The antibody Fv in this run covered a patch of strands and loops on replication protein RepA from a Candidatus Aenigmatarchaeota archaeon, where nonpolar side chains lay among charged ones. All structures and outcomes described here were model predictions rather than experimental results.

The target sequence was: MFALRYIPKKISEINSKTDSRIAIVGKVIEQGENSFVLEDDSGKVEIESEEEVELNKTVRVFCSLTENQLKADIVQSLNGFDLNLFNKVKELYNKAGV

The starting design was: VH: QVQLQETGGGLVQPGASMKLSCKASGFSLDDYNLYWVRQRPGQGLEWVAWIDFGDGETDYNDKVKGRATITRDTSSNTAYLQMSSLTSEDTAVYYCARGRLFWAYWGQGTTVTVSS VL: DIVLTQTPLTLPVSPGQRATISCRASQSLQSGMLSLLQWYQQKPGQPPKLLVYWASKLQSGVPARFSGSGSGTDFTLTIHPVEPEDFATYFCQQTYSSSVTFGGGTKLEIK

The predicted pose of the binder on its target:
Amino acid sequence: MFALRYIPKKISEINSKTDSRIAIVGKVIEQGENSFVLEDDSGKVEIESEEEVELNKTVRVFCSLTENQLKADIVQSLNGFDLNLFNKVKELYNKAGV
Amino acid sequence: QVQLQETGGGLVQPGASMKLSCKASGFSLDDYNLYWVRQRPGQGLEWVAWIDFGDGETDYNDKVKGRATITRDTSSNTAYLQMSSLTSEDTAVYYCARGRLFWAYWGQGTTVTVSS
Amino acid sequence: DIVLTQTPLTLPVSPGQRATISCRASQSLQSGMLSLLQWYQQKPGQPPKLLVYWASKLQSGVPARFSGSGSGTDFTLTIHPVEPEDFATYFCQQTYSSSVTFGGGTKLEIK
């Protein structure tokens, strides 16, 4: 029995042929009837969801890729999370070689 | 009941100005863009301008830059389009629409006729 | 600006038959897995009515005889079977760019 793992990805890195469980961080920029659109600095993607999400909020979405569609398993609100600061800290760590 | 309602159309002299209004009822514009689109007689749809109701950012079709201004009043849930130096090329039905990546809500349109 | 080219300009069909309308974009409308292409119906004296968004999603209240497909630069609206109320003009729209553009329209006419 294997535990479920979600691989962090940028939207541009999603491969519908090989990916099965991914985690995406982004801003909710649109709400469809049974889906929403998530945007990061690399693109936009539609994610199917049974629950509505709030527009303009930054979220982490744990997705299953089924039938060439992303489906939200978990939507985690990142209230108070500064994505620009997070990316800046990440760049500093990469620069230091850690 | 949700709707968008355009007002302010009518007959206008060449060289004059106009101000159109788009009022939303039954829903909020706060997290959306408000778009103005026009349709000349017997022709297709042409985007004119939009305004982000959240932060007030705007953009304009190049054909109207310099003579068009889109504004918003968040307290009254209303957008405005002002255009100056009108010509016969500006004769059209003007629609407003609310949306972002697709536009589900459209007004009924208001007709502007530029003729002497 | 992104140019949307619709074909045909006029499409005569009989009720009960299939109508197929094409929209071709001057550049890809794909952002990630999202196709930012919509279809609208317009009848004389009325505003456009949203039928399909993001290439293939059917808007609430739109009959299942309407469907959209395509990705990248090539998109199709299909109506099957055509009903008498479907004789109208159809426009595609891209929202990939903040400078939104529409196709020139396809008039569906009774044959």
């Amino acid at each position: 029995m294997f535990a479920l793992r979600y691989i962090p990805k940028k939207i541009s890195e999603i491969n519908s042929k090989t990916d099965s469980r991914i985690a995406i961080v982004g801003k909710v920029i649109e709400q469809g009837e049974n889906s929403f659109v998530l945007e990061d600095d690399s693109g936009k993607v539609e994610i199917e969801s049974e629950e509505e999400v709030e527009l303009n909020k930054t979220v982490r979405v744990f997705c299953s890729l089924t039938e060439n569609q992303l489906k939200a398993d978990i939507v985690q609100s990142l209230n108070g999370f500064d994505l620009n600061l997070f990316n800046k800290v990440k760049e500093l760590y990469n620069k230091a070689g850690v | 009941q949700v709707q968008l309602q355009e007002t302010g159309g009518g007959l206008v002299q060449p060289g004059a100005s106009m101000k159109l209004s788009c009022k939303a009822s039954g829903f909020s514009l706060d997290d959306y863009n408000l778009y103005w689109v026009r349709q000349r007689p017997g022709q297709g749809l042409e985007w004119v301008a939009w305004i982000d109701f959240g932060d007030g950012e705007t953009d304009y079709n190049d054909k109207v830059k310099g003579r068009a201004t889109i504004t918003r009043d968040t307290s009254s849930n209303t957008a405005y389009l002002q255009m100056s130096s009108l010509t016969s090329e500006d004769t059209a039905v003007y629609y407003c629409a609310r949306g972002r990546l697709f536009w589900a809500y459209w007004g009924q349109g208001t007709t502007v006729t530029v003729s002497s | 600006d992104i140019v949307l080219t619709q074909t045909p300009l006029t499409l005569p069909v009989s009720p009960g038959q299939r109508a197929t309308i094409s929209c071709r974009a001057s550049q890809s409308l794909q952002s990630g897995m999202l196709s930012l292409l919509q279809w609208y119906q317009q009848k004389p004296g009325q505003p456009p009515k949203l039928l399909v968004y993001w290439a293939s999603k059917l808007q609430s209240g739109v009959p299942a005889r309407f469907s959209g497909s395509g990705s990248g630069t090539d998109f199709t609206l299909t109506i099957h079977p055509v009903e008498p109320e479907d004789f109208a003009t159809y426009f595609c729209q891209q929202t990939y760019s903040s400078s939104v553009t529409f196709g020139g329209g396809t008039k569906l006419e009774i044959k």

Residues are numbered sequentially along each chain, without an antibody numbering scheme. At the start, heavy-chain CDR-H3 lay against target I29, E30, G32 and V37, while CDR-H1 reached target L55 and N56. Light-chain CDR-L1 touched target V37, K44, V45, N68 and L70. Nearby, light-chain Y53 hydrogen-bonded to the backbone of target E33, and light-chain K57 formed a salt bridge with target E46. Each variant was compared with the template, the best design up to that point.

The first replacement was light-chain L34->Y, in CDR-L1, where the leucine had rested on target V37. The prediction marked it as strongly affinity-reducing. No reliable bound arrangement emerged, so I could only infer that the rigid, bulky ring fitted poorly against this strand.

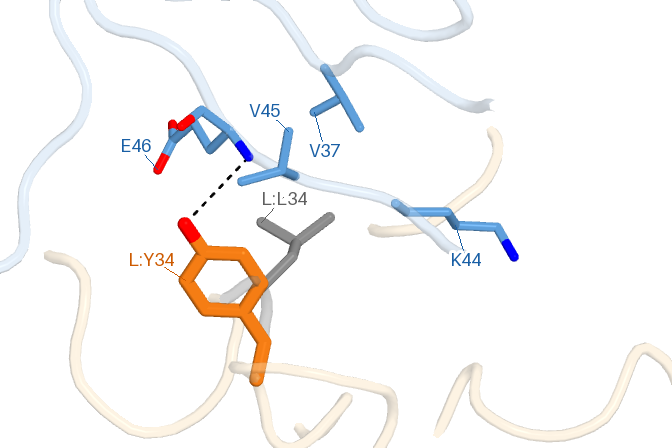
Light-chain L34->Y near target V37, K44, V45 and E46, with the old side chain gray, the new one orange and target residues blue. Here and below, any dashes link polar atoms that lie close in one sampled model; the text follows the consensus of the predictions, so the two can differ.

Light-chain L34->N exchanged the same leucine on target V37 for an amide of similar size. The change seemed to hurt predicted binding badly, and again the complex could not be placed with confidence. Size alone was therefore unlikely to be the issue; the site probably needed nonpolar character too.

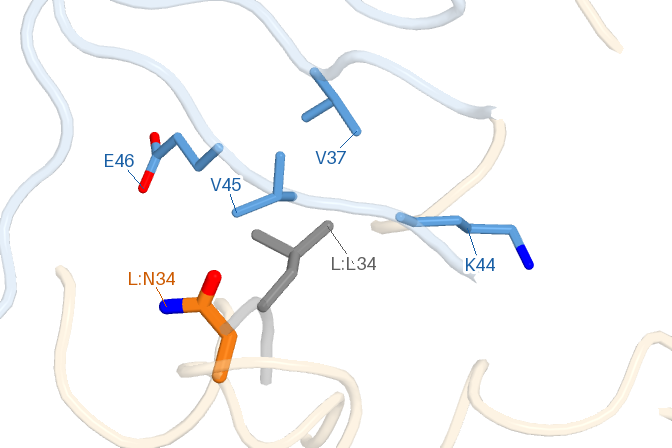
Light-chain L34->N with target V37, K44, V45 and E46.

Light-chain S31->R replaced a CDR-L1 serine that touched target K44 and hydrogen-bonded to its backbone. Put simply, this variant was predicted to stick far less tightly. It had no dependable docked structure. Arginine would be hard pressed to reproduce the serine's short-range bond, and it may also have been repelled by the lysine.

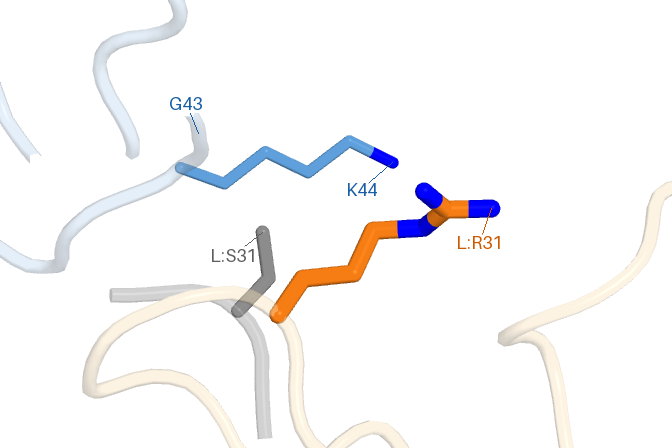
Light-chain S31->R with target G43 and K44.

Light-chain W54->N removed a CDR-L2 tryptophan that spread over target E30, G32, V37 and E46. Against the template, it ranked about equally for predicted binding. The asparagine hydrogen-bonded to target E46, heavy-chain F102 gained a backbone bond to target E30, and light-chain M33 reached target I14, while light-chain S31 lost its hold on target K44. The gains and losses may have balanced.

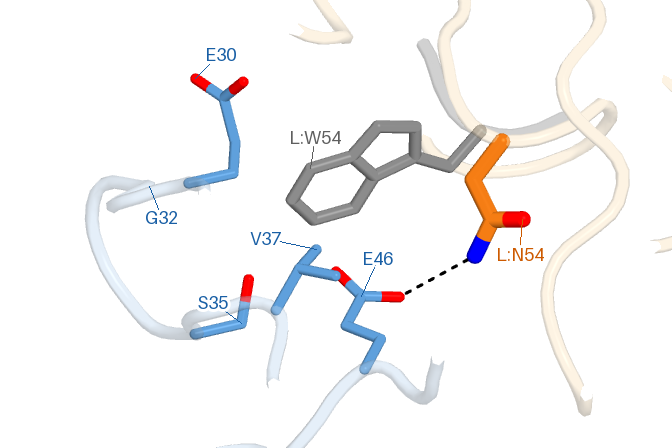
Light-chain W54->N with target E30, G32, S35, V37 and E46.

Heavy-chain Y32->E put an acid in CDR-H1, where the tyrosine had leaned on target L55. Afterwards, the computed affinity was about the same. The glutamate found no lasting partner, heavy-chain D31 and F102 lost their packing on target L55 and E30 respectively, and light-chain M33 picked up target I14. Apparently the tyrosine had contributed little.

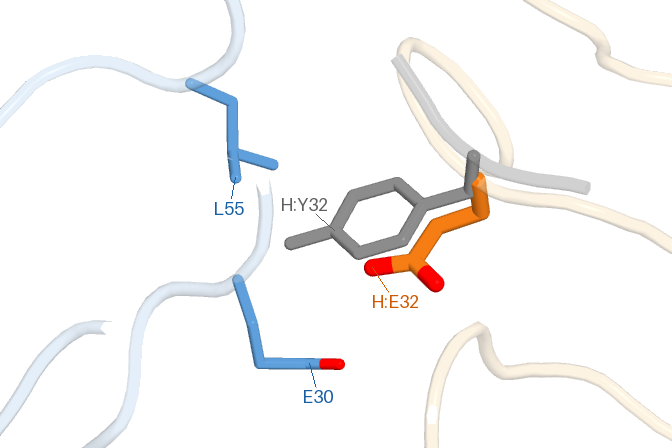
Heavy-chain Y32->E with target E30 and L55.

Heavy-chain L101->N altered a CDR-H3 leucine that sat against target I29, E30 and V37 and made a backbone hydrogen bond to E30. The modelled grip loosened drastically, leaving no trustworthy complex. Asparagine could in principle make the same backbone bond, so I suspected the loss of nonpolar packing against the isoleucine and valine.

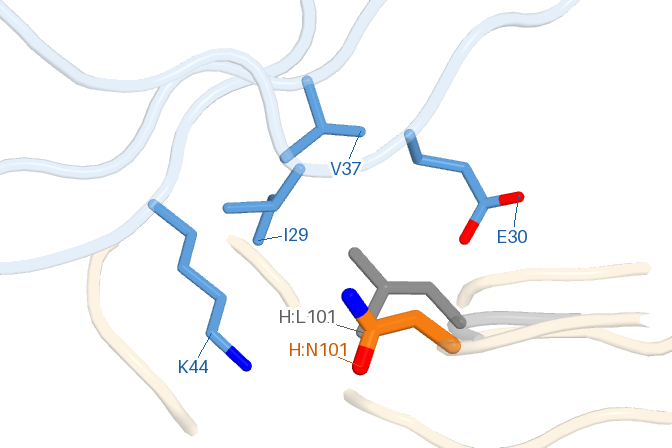
Heavy-chain L101->N with target I29, E30, V37 and K44.

Light-chain W54->T put a small, branched residue in place of the ring covering target E30, G32, V37 and E46. The prediction classed it as affinity-neutral. Threonine made no persistent contact, but light-chain M33, L34 and L36 gained target I14, V45 and K44 respectively, while light-chain S31 lost its hydrogen bond. The tryptophan looked dispensable despite its broad footprint, perhaps because CDR-L1 could resettle.

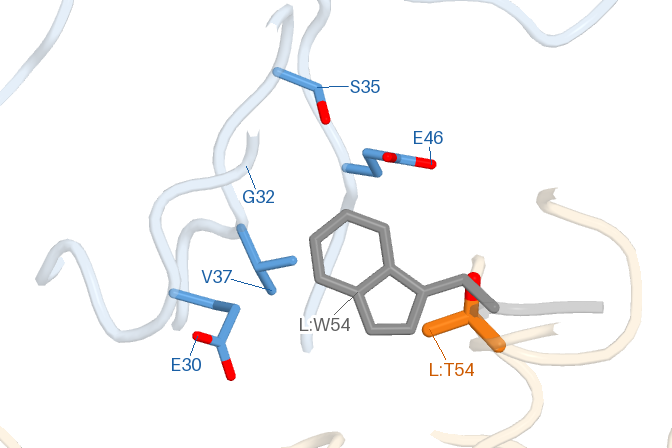
Light-chain W54->T with target E30, G32, S35, V37 and E46.

Heavy-chain Y32->F removed only the hydroxyl from the ring beside target L55. This seemed to do essentially nothing to predicted binding. The phenylalanine kept no steady contact with the target, another sign that an aromatic ring here offered little.

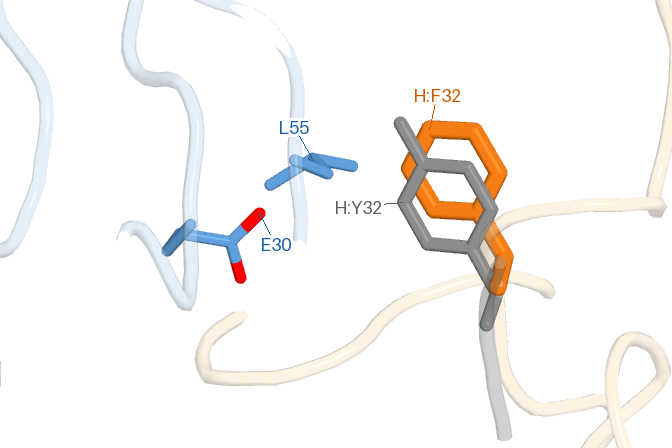
Heavy-chain Y32->F with target E30 and L55.

Heavy-chain F102->K replaced a CDR-H3 ring that lay on target E30 and G32. In short, the variant was predicted to stick more tightly, and it became the template. The lysine still lay against target E30, made a backbone hydrogen bond to it, and also bonded to the backbone of target Q31. A flexible donor probably suited this exposed, acidic stretch better than a ring, although no salt bridge appeared.

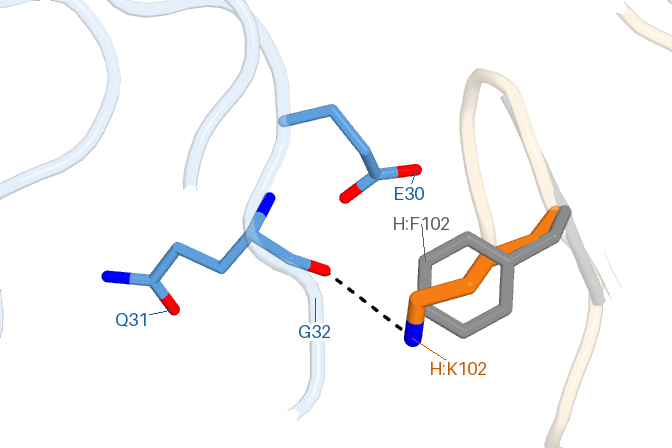
Heavy-chain F102->K with target E30, Q31 and G32.

On that template, light-chain S31->V replaced the serine bonded to the backbone of target K44. The variant ranked lower for predicted binding. Valine touched K44 but had no hydroxyl to offer, and nonpolar contact apparently could not make up for that.

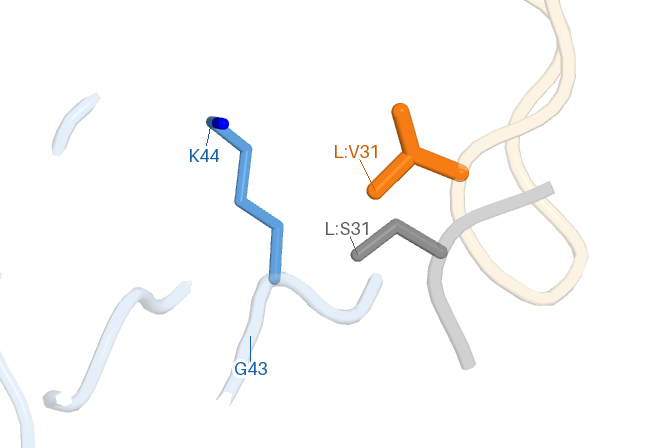
Light-chain S31->V with target G43 and K44.

Light-chain M33->L changed a CDR-L1 methionine that, in this template, touched target L70. The expected affinity afterwards was much the same. Leucine rested on target N68 instead, suggesting that either nonpolar side chain could find a comparable seat there.

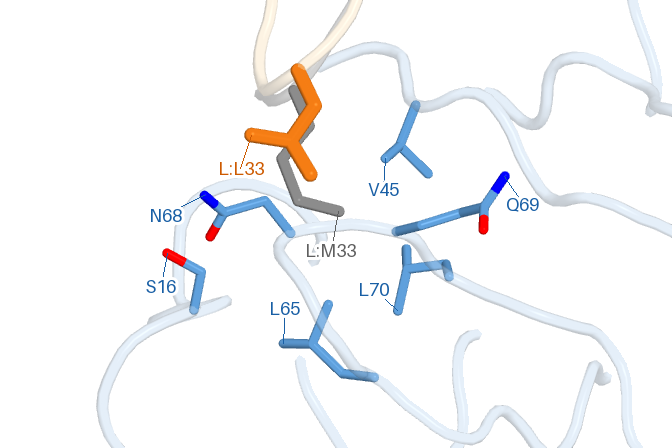
Light-chain M33->L with target S16, V45, L65, N68, Q69 and L70.

Light-chain L34->R brought a long, charged side chain to the leucine's place on target V37. The predicted grip loosened greatly, and no convincing bound structure remained. Target E46 was nearby as a possible partner, but placing a charge against the valine presumably cost too much.

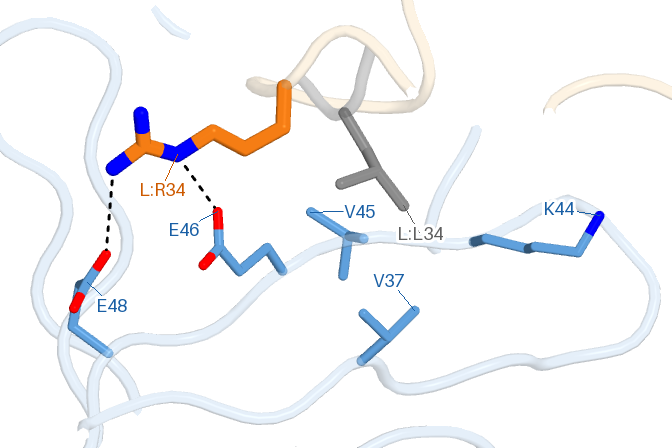
Light-chain L34->R with target V37, K44, V45, E46 and E48.

Light-chain L34->M swapped that leucine on target V37 for an unbranched nonpolar residue. The computed verdict was affinity-neutral. Methionine kept V37 and extended over target K44, V45 and E46, though the wider contact brought no advantage. Taken with tyrosine, asparagine and arginine, this suggested that the site wanted a pliable, nonpolar side chain of about leucine's size.

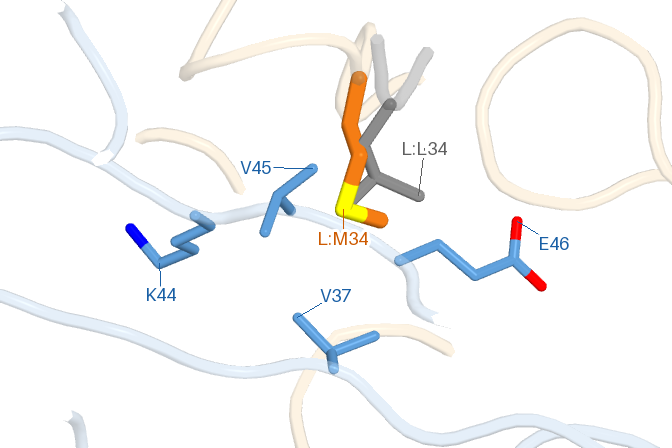
Light-chain L34->M with target V37, K44, V45 and E46.

Light-chain S31->L put a larger nonpolar group in place of the serine that bonded to target K44's backbone. The change seemed to hurt predicted binding. Leucine lay against K44 without the bond, while light-chain L34 gained target E46 and light-chain W54 lost target G32. All three replacements here had added bulk and removed the hydroxyl, so either could have been responsible. The bond alone was not decisive, since both light-chain W54 variants had lost it without penalty.

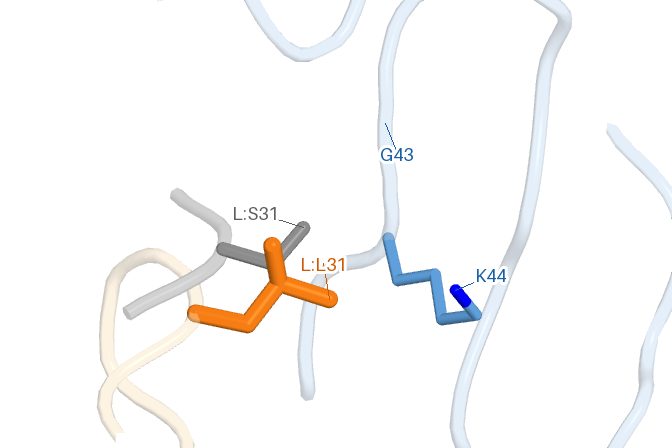
Light-chain S31->L with target G43 and K44.

Heavy-chain Y32->L exchanged the ring on target L55 for an aliphatic side chain. Simply put, the binder was now expected to stick more tightly, and this variant became the template, retaining heavy-chain K102. Leucine kept the L55 contact that glutamate and phenylalanine had lost on the earlier template. Heavy-chain R100 gained a hydrogen bond to the backbone of target I29, while heavy-chain D31 lost its bond to target N56. The compact leucine may have fitted L55 while letting CDR-H3 settle better.

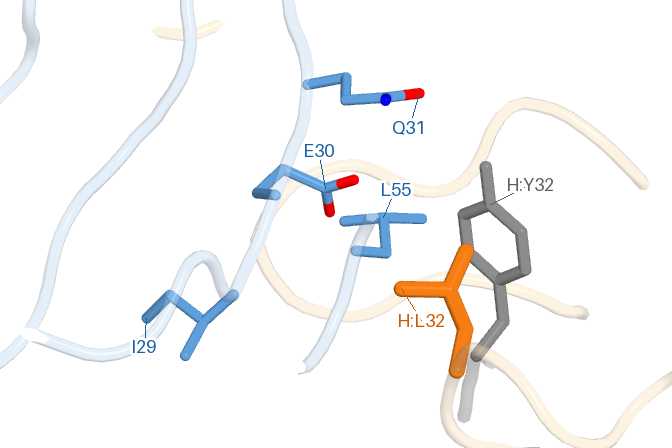
Heavy-chain Y32->L with target I29, E30, Q31 and L55.

Light-chain L34->Y was then tried on this template, where the leucine still sat on target V37. It ranked far lower for predicted binding, again without a credible complex. The two heavy-chain replacements had evidently not made the ring any easier to accommodate.

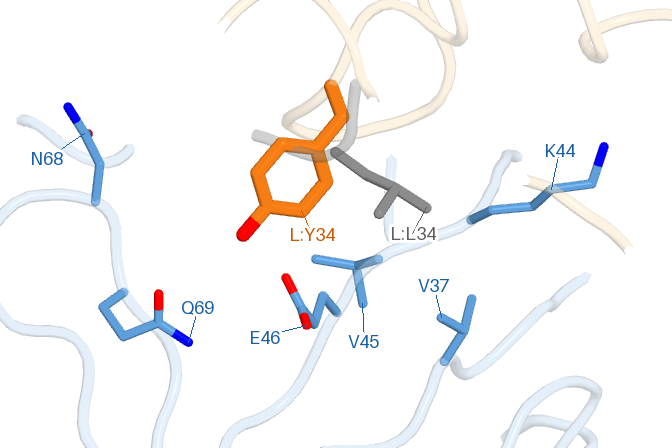
Light-chain L34->Y with target V37, K44, V45, E46, N68 and Q69.

Heavy-chain D30->K reversed the charge of a CDR-H1 residue that only grazed target N56. The modelled affinity stayed about the same, and the lysine held no regular contact. Heavy-chain D31 regained its bond to target N56, and light-chain M33 and L36 reached target I14 and K44. Meanwhile, heavy-chain L32 and R100 lost their packing on target L55 and I29, and heavy-chain K102 lost its bond to target Q31. The position was probably too peripheral for its charge to matter.

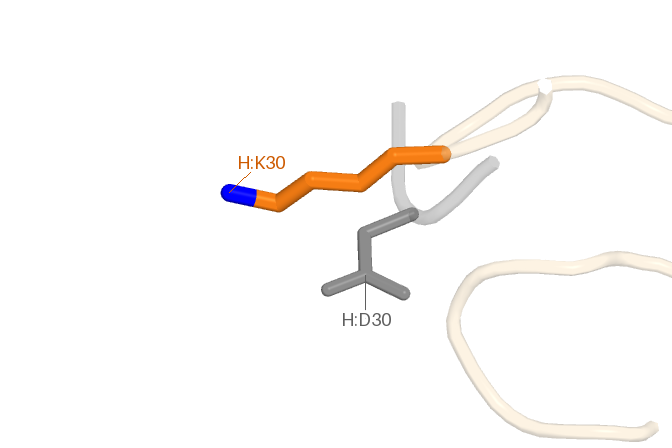
Heavy-chain D30->K, with no target residue close enough to be drawn.

Light-chain G32->T added a side chain to a CDR-L1 glycine that had no steady target contact in this template. The predicted grip tightened greatly, and the variant became the template. Threonine hydrogen-bonded to the backbone of target I11, in a helix, and nestled against target I11, I14 and V45. Light-chain M33 also gained target L65, and light-chain L34 gained target V45. The threonine probably filled an empty space, its methyl suiting the nonpolar residues and its hydroxyl the backbone, and it may have stiffened the loop too.

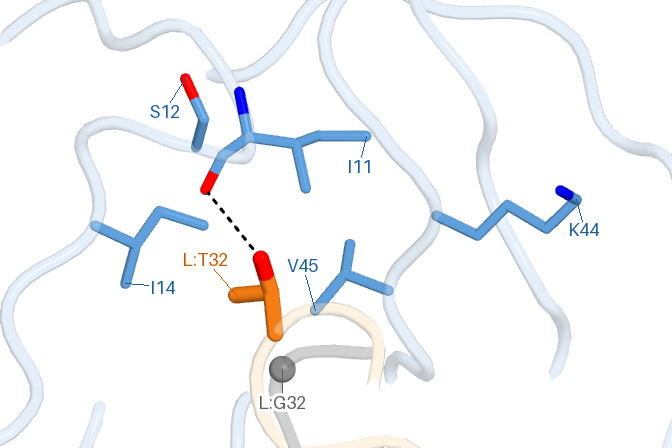
Light-chain G32->T with target I11, S12, I14, K44 and V45.

That variant was the best design overall. It carried heavy-chain Y32->L/F102->K and light-chain G32->T, had a confidently modelled interface, and was predicted to bind far better than the start.

Its sequence was: VH: QVQLQETGGGLVQPGASMKLSCKASGFSLDDLNLYWVRQRPGQGLEWVAWIDFGDGETDYNDKVKGRATITRDTSSNTAYLQMSSLTSEDTAVYYCARGRLKWAYWGQGTTVTVSS VL: DIVLTQTPLTLPVSPGQRATISCRASQSLQSTMLSLLQWYQQKPGQPPKLLVYWASKLQSGVPARFSGSGSGTDFTLTIHPVEPEDFATYFCQQTYSSSVTFGGGTKLEIK

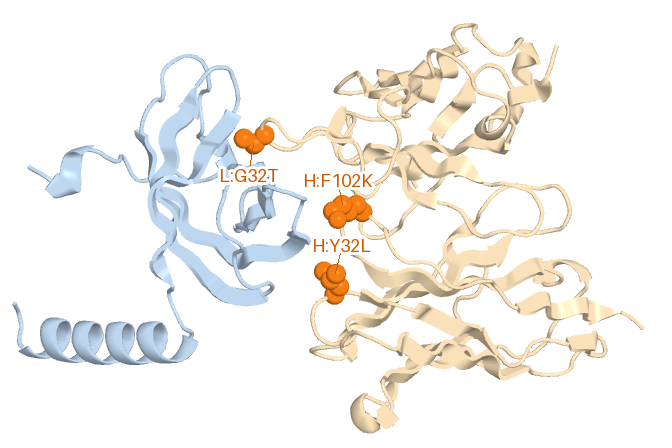
The whole final complex, with the target pale blue, the binder pale orange and the side chains that differ from the start as orange spheres.

Taken together, the predictions favored a nonpolar core around target I29 and V37, supplied by leucine at heavy-chain 101 and leucine or methionine at light-chain 34. Around it they favored hydrogen bonds to the target's backbone: serine at light-chain 31 for K44, lysine at heavy-chain 102 for E30 and Q31, and threonine at light-chain 32 for I11, where it also met I14 and V45. Beside target L55, leucine at heavy-chain 32 was preferred to tyrosine.

Light-chain 54 tolerated small polar residues, light-chain 33 accepted leucine, and heavy-chain 30 accepted a reversed charge, all without predicted gain. The changes to avoid were a polar side chain at heavy-chain 101, a polar, charged or bulky aromatic one at light-chain 34, and a larger residue lacking the hydroxyl at light-chain 31.